Student: The target is basic phospholipase A2 3 from Bungarus caeruleus.

Target sequence: NLQQFKNMIQCAGTRTWTAYINYGCYCGKGGSGTPVDKLDRCCYTHDHCYNQADSIPGCNPNIKTYSYTCTQPNITCTRTADACAKFLCDCDRTAAICFASAPYNINNIMISASNSCQ

Starting antibody Fv: VH: QVQLQQSGPRLVRPSQTLSLTCAISGDSVSTKGLVWSWIRQSPSRGLEWLGRTIYTSKWRDDYAVSVKSRITVNPDTSRNQFTLQLNSVTPEDTALYYCAREGNPDEPGDYRFGYWGQGTLVTVSS VL: QSALTQPASVSGSPGQSITISCTGTSSDIGVYDLVSWYQQHPDKAPKVLLYEVSKRPSGVSSRFSGSKSGNTASLTISGLQAEDQADYHCSSLNDRKLWVFGGGTKLTVL

Modelled complex:
Amino acid sequence: NLQQFKNMIQCAGTRTWTAYINYGCYCGKGGSGTPVDKLDRCCYTHDHCYNQADSIPGCNPNIKTYSYTCTQPNITCTRTADACAKFLCDCDRTAAICFASAPYNINNIMISASNSCQ
Amino acid sequence: QVQLQQSGPRLVRPSQTLSLTCAISGDSVSTKGLVWSWIRQSPSRGLEWLGRTIYTSKWRDDYAVSVKSRITVNPDTSRNQFTLQLNSVTPEDTALYYCAREGNPDEPGDYRFGYWGQGTLVTVSS
Amino acid sequence: QSALTQPASVSGSPGQSITISCTGTSSDIGVYDLVSWYQQHPDKAPKVLLYEVSKRPSGVSSRFSGSKSGNTASLTISGLQAEDQADYHCSSLNDRKLWVFGGGTKLTVL
């Protein structure tokens, strides 16, 4: 679920999840245009990963709870037969690791409404 | 230490433009990642966020839907201040107006109004 | 009309706990967990009490706690004290990333 993703972000990296809700064209709600940097591409990929969850019945990324462990900075998704839980955990883990490795450019905060995202 | 000092007229006639200034000390209006807002307060509506300006690679403004057609928030880097202009005021614009800083220069994603000006009570009447 | 609904007033006696609610639409309060609470004494500017639903700034007493369930956020004040008598305002970031506020709650300490 969304709270688990926030916790993964803070497990894998040093920034709080609030740093990623209004960054680039894709980090946060919605998105359009060409990703502006590596971090924004992480968000783009994550958004599309969640879109693929629509093909799994009842698979709502915001509320579906999966099982994982954090041994900082390592995230391990618990093995499961639940296709939705496995898929969402993998989406979130991949994104959290991607965020932690990507440079954070303060010039790309709060740009989603600009021409740069068209 | 950061301080926000407000100035401007306290009486404005209907249909005129309300103009207020917020002078900043201990910080720069162009500090990246900080957000400079105007918020007003009235007994009937409580606190109401009006709009903001922010500098990253360029200036950006966002405004509340209720005032978007009438409001401008302007930064002034040479005087280290930002202004509110609200056009075509009516008595419903009578309120205590605050400027405020959102954010923390040391930490992106700090979503709170940690510093406020002293407030300016503006009365709109004939 | 405020985007977020708070009770107009609440009261309690010293030592009691009280809770102030803040409710909105899913587009106004249900998108982000970026709810803040502000305390405002008479003739003073608001002061941040809580942010990100439940985080306390340095210097804010642990008697103040926050939570959110669905589209309702709550501020709880335990061990009520006379100086807690003030106005309390909630705010949230909406789905357009614009701030909206509640109408405010006057807390009276009896």

Tutor: All structures and binding effects here are computed, not measured.

Student: Numbering sequentially along each chain, what does VH K32W/T56N/P108Y/G109V do to binding strength?

Tutor: Predicted binding falls sharply, so the starting design stays. Originally, VH K32 touches target I106 and hydrogen-bonds to target N107, which VH T56 also touches. VH P108 rests against target Y104, and the VH G109 backbone hydrogen-bonds to target T18. The variant has no reliable pose. Larger side chains may crowd these contacts, but no single edit can be blamed.

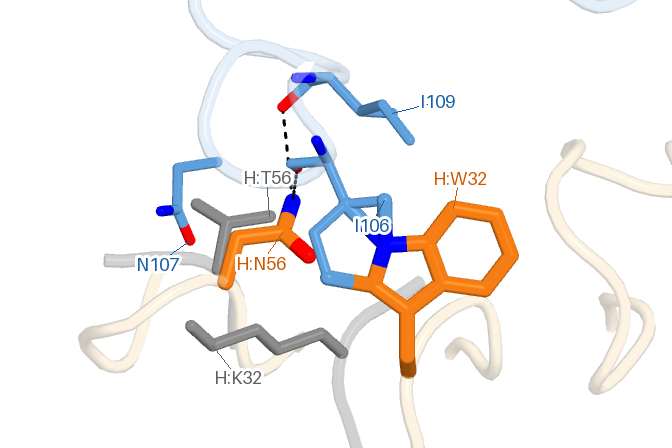
VH T56N/K32W near target I106, N107 and I109, with old side chains gray, new ones orange and target residues blue. Only one of the repeated predictions is pictured each time, with dashes for its possible hydrogen bonds; the description keeps to bonds found in a majority of the models.

Student: Which way does binding move with VH T31R/T56G/R60Y/E107Y?

Tutor: Upward, by prediction, making this the best design so far. In CDR-H2, VH R60Y trades contact with target M110, including a hydrogen bond, for packing against target I111 and S114, plausibly a good surface for a ring. VH G56 only grazes target N107, but VH S57 gains a backbone hydrogen bond there. Neither VH R31 nor VH Y107 makes steady contact.

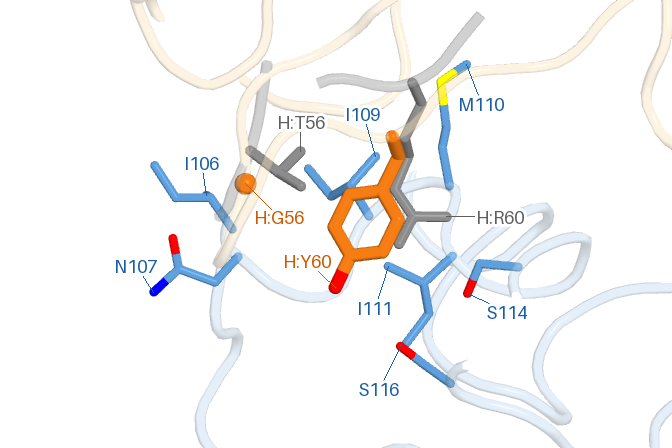
VH R60Y/T56G near target N107, M110, I111 and S114.

Student: Would VH Y111V with VL V31M/E52M be worth keeping?

Tutor: No, modelled binding declines steeply. Beforehand, VH Y111 lies against target T18, I21 and M110, VL V31 against target K29, and VL E52 against target T18. No dependable pose emerges afterward. Losing the broad aromatic ring is one possible cause.

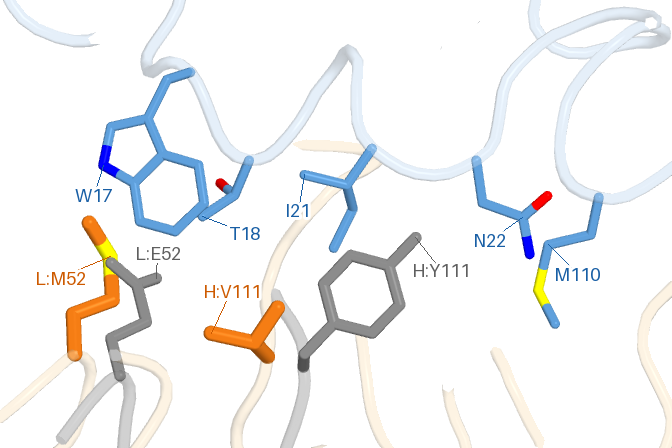
VH Y111V and VL E52M near target T18, I21 and M110.

Student: Would you keep or drop VH P108D/G109Q with VL V31Q/Y32W?

Tutor: Drop it; predicted binding suffers badly. VH position 108 loses its packing against target A19 and Y104, and VH position 109 its backbone bond to target T18. Yet VH Q109 and VL Q31 form new hydrogen bonds, and VL W32 spreads across target L2, F5, K6, W17 and I21. The contacts alone don't explain the loss; perhaps proline and glycine maintain the shape of CDR-H3.

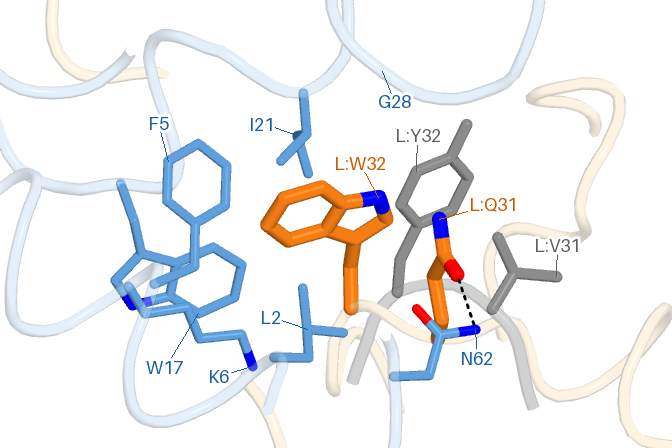
VL Y32W/V31Q near target L2, F5, K6, W17, I21 and N62.

Student: True or false: VH I54F/S57L with VL D33Y/E52A binds less tightly than the best design so far.

Tutor: True, far less tightly by prediction, so it is discarded. VH I54 had touched target M110, VH S57 target N107, and VL E52 target T18, while VL D33 formed a salt bridge with target K6. Neutral tyrosine cannot replace that charge pair, though without a trustworthy pose the cause remains uncertain.

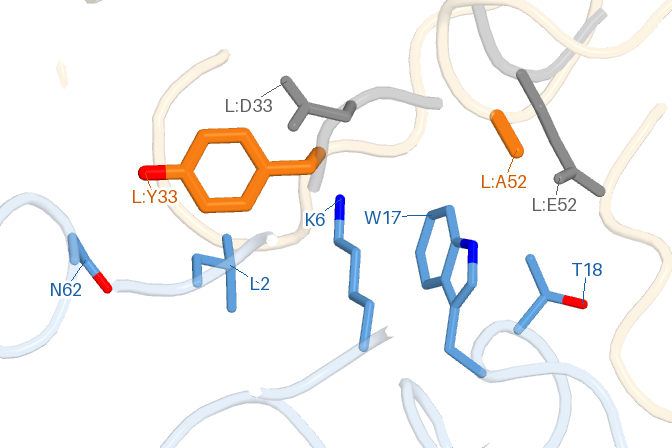
VL D33Y/E52A near target K6, W17 and T18.

Student: How does VH E102M/N104S with VL L98P affect binding strength?

Tutor: Computed strength increases, and these edits carry forward. VH E102 only brushed target M110, whereas VH M102 packs against it, a sensible nonpolar pairing. VH S104 and VL P98 make no steady contact. Elsewhere, VL D95 gains a salt bridge to target K29, and VH S57 loses its bond to target N107. The methionine is an appealing explanation, but its effect isn't isolated.

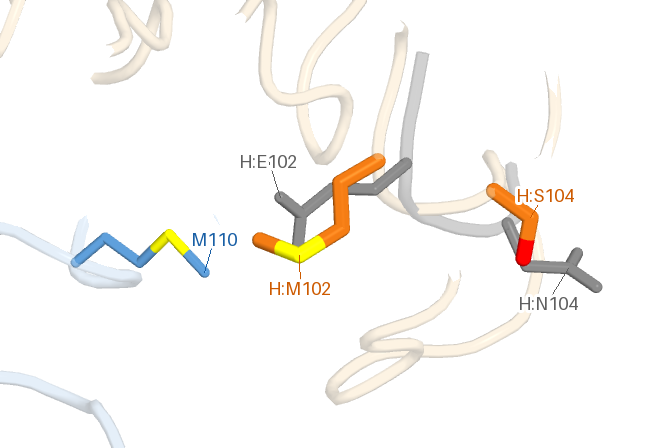
VH E102M/N104S with target M110.

Student: In which direction does VH Y60R shift binding?

Tutor: Downward in the prediction, so tyrosine stays. Arginine still touches target I111 and hydrogen-bonds to the backbone of target N107 and I109, but gives up target S114. VH R52 also loses its packing against target M110. This suggests that the ring's fit matters more than added hydrogen bonds.

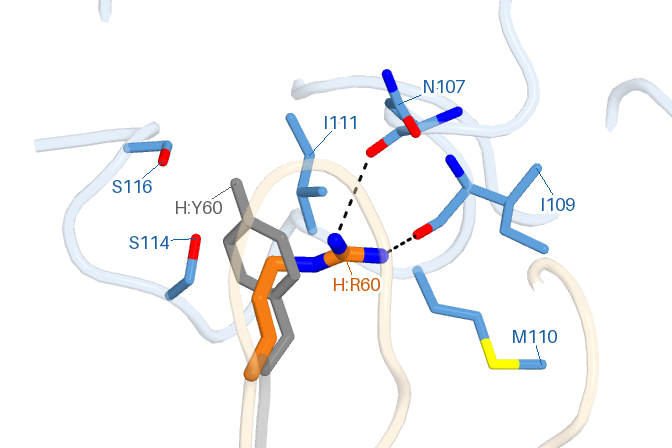
VH Y60R near target N107, I109, I111 and S114.

Student: If VH R52V were adopted, would it be worth keeping?

Tutor: No, expected binding declines greatly. VH R52 lies against target M110 and hydrogen-bonds to its backbone. Valine is much shorter and has no side-chain donor, which may be why the variant cannot be placed with confidence.

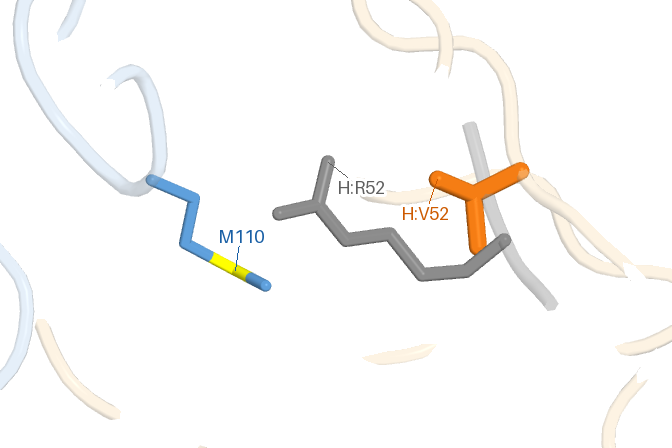
VH R52V near target M110.

Student: Keep or drop VH Y60T?

Tutor: Drop it; modelled binding suffers heavily. Where tyrosine packed against target I111 and S114, threonine hardly reaches them. It retains a hydroxyl yet does poorly, while the longer arginine costs less, so reach and packing surface seem important here.

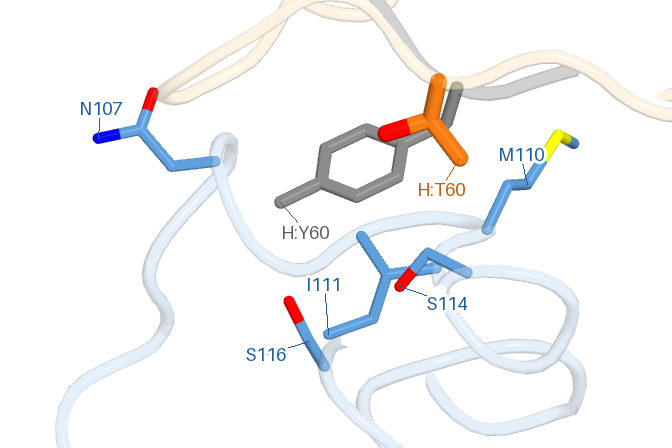
VH Y60T near target M110, I111 and S114.

Student: True or false: VH P108W with VL Y32E/D95Q weakens binding relative to the best design so far.

Tutor: True, predicted binding is much weaker, and the edits are left behind. They replace VH P108 against target Y104, VL Y32 at the fringe of target K29, and the VL D95 charge paired with that lysine. No convincing pose results, and their effects cannot be separated.

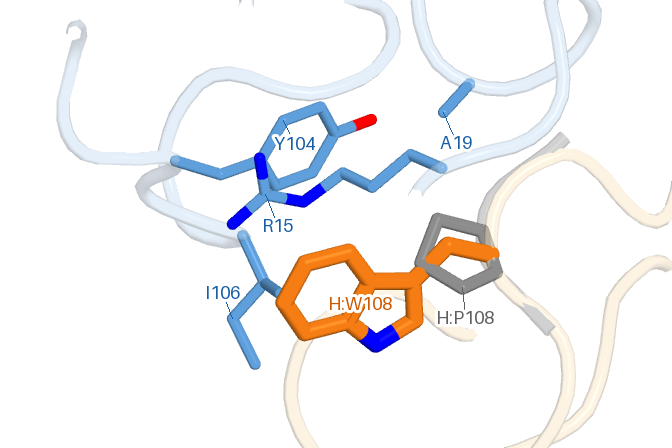
VH P108W near target R15, A19, Y104 and I106.

Student: What is the impact of VL D95Y on binding strength?

Tutor: Computed strength decreases sharply, so aspartate stays. Tyrosine still touches target K29 but cannot form the salt bridge. VH G109 also loses its bond to target T18, and new contacts elsewhere apparently don't compensate. Either lost charge or added bulk could be responsible.

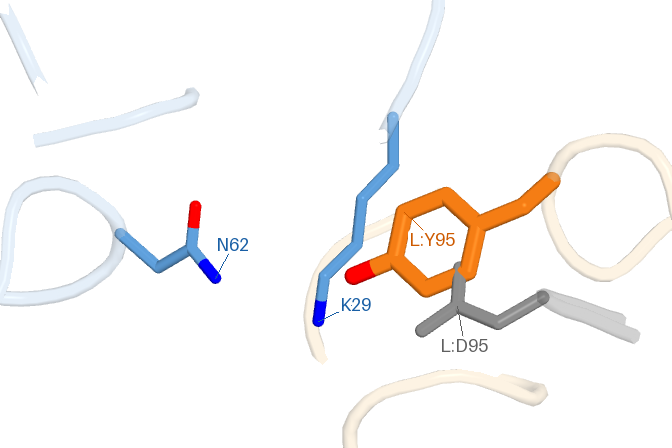
VL D95Y near target K29 and N62.

Student: Which way does binding go with VL D95E?

Tutor: Steeply downward, by prediction, so aspartate stays again. Glutamate preserves the charge that paired with target K29, yet yields no reliable pose. Charge alone therefore seems insufficient: both replacements suggest that this CDR-L3 position suits aspartate's short side chain.

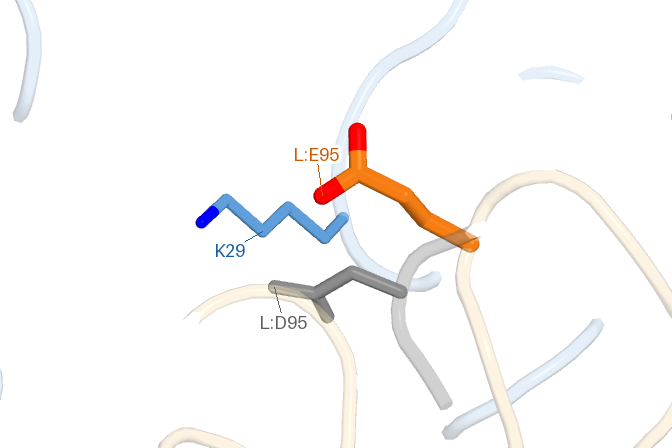
VL D95E near target K29.

Student: Would VH Y107E be worth adopting?

Tutor: Yes, predicted binding improves slightly, and this return to the original residue gives the best design so far. Tyrosine touched target T16 and hydrogen-bonded to target T18; glutamate merely skims target I106. VH P108 gains contact with target A19, while VL D95 loses its salt bridge to target K29, so that bridge appears dispensable. The contacts don't clearly explain the small gain.

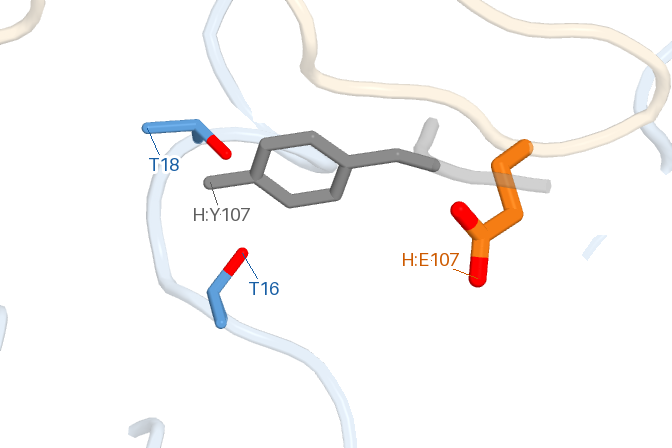
VH Y107E near target T16 and T18.

Student: Would you keep VL V31L/P98L/W99T or drop it?

Tutor: Drop it; modelled binding suffers. VL V31 grazed target L2, whereas VL L31 packs against target K29. VL position 98 loses a faint contact with that lysine, and VL position 99 has no steady contact either way. Farther off, VH R52 loses its hydrogen bond to target M110, and VL D33 its packing against target W17. The edits may act indirectly by shifting neighboring loops.

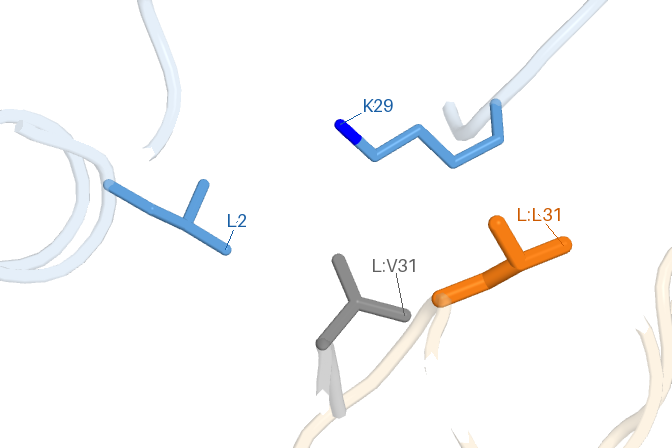
VL V31L near target L2 and K29.

Student: Which design is best overall?

Tutor: The one carrying VH T31R/T56G/R60Y/E102M/N104S and VL L98P. It is predicted to bind far better than the start, with a confidently modelled interface.

Final sequence: VH: QVQLQQSGPRLVRPSQTLSLTCAISGDSVSRKGLVWSWIRQSPSRGLEWLGRTIYGSKWYDDYAVSVKSRITVNPDTSRNQFTLQLNSVTPEDTALYYCARMGSPDEPGDYRFGYWGQGTLVTVSS VL: QSALTQPASVSGSPGQSITISCTGTSSDIGVYDLVSWYQQHPDKAPKVLLYEVSKRPSGVSSRFSGSKSGNTASLTISGLQAEDQADYHCSSLNDRKPWVFGGGTKLTVL

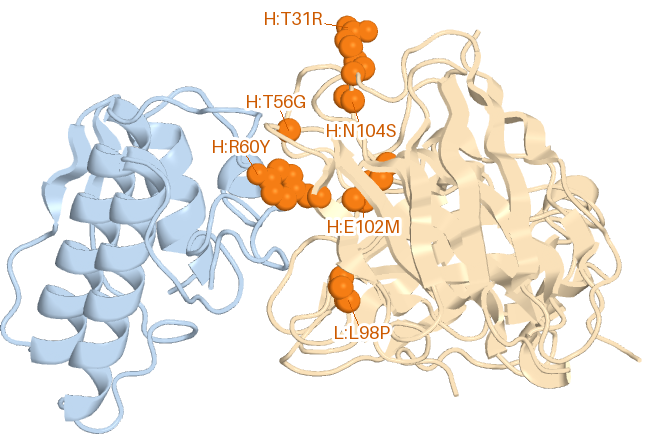
The final complex, with the target pale blue, the binder pale orange and side chains that differ from the start as orange spheres.

Student: What does this target want from a binder?

Tutor: The predictions favor surrounding target M110 with nonpolar surface from VH V35, I54, M102 and Y111, while VH R52 bonds to its backbone. Single-edit steps give the firmest preferences: arginine at VH 52, tyrosine at VH 60 against target I111 and S114, short aspartate at VL 95 and, slightly, glutamate over tyrosine at VH 107.

The favored interface also keeps VH K32 bonded to target N107, compact VH P108 and G109 beside target Y104 and T18, acidic VL D33 paired with target K6, and nonpolar VL L34 against target W17 and I21, though none is tested alone. The predictions discourage shortening VH 52 or 60, enlarging VL 95 and, less certainly, replacing the CDR-H3 proline and glycine, even when new contacts appear.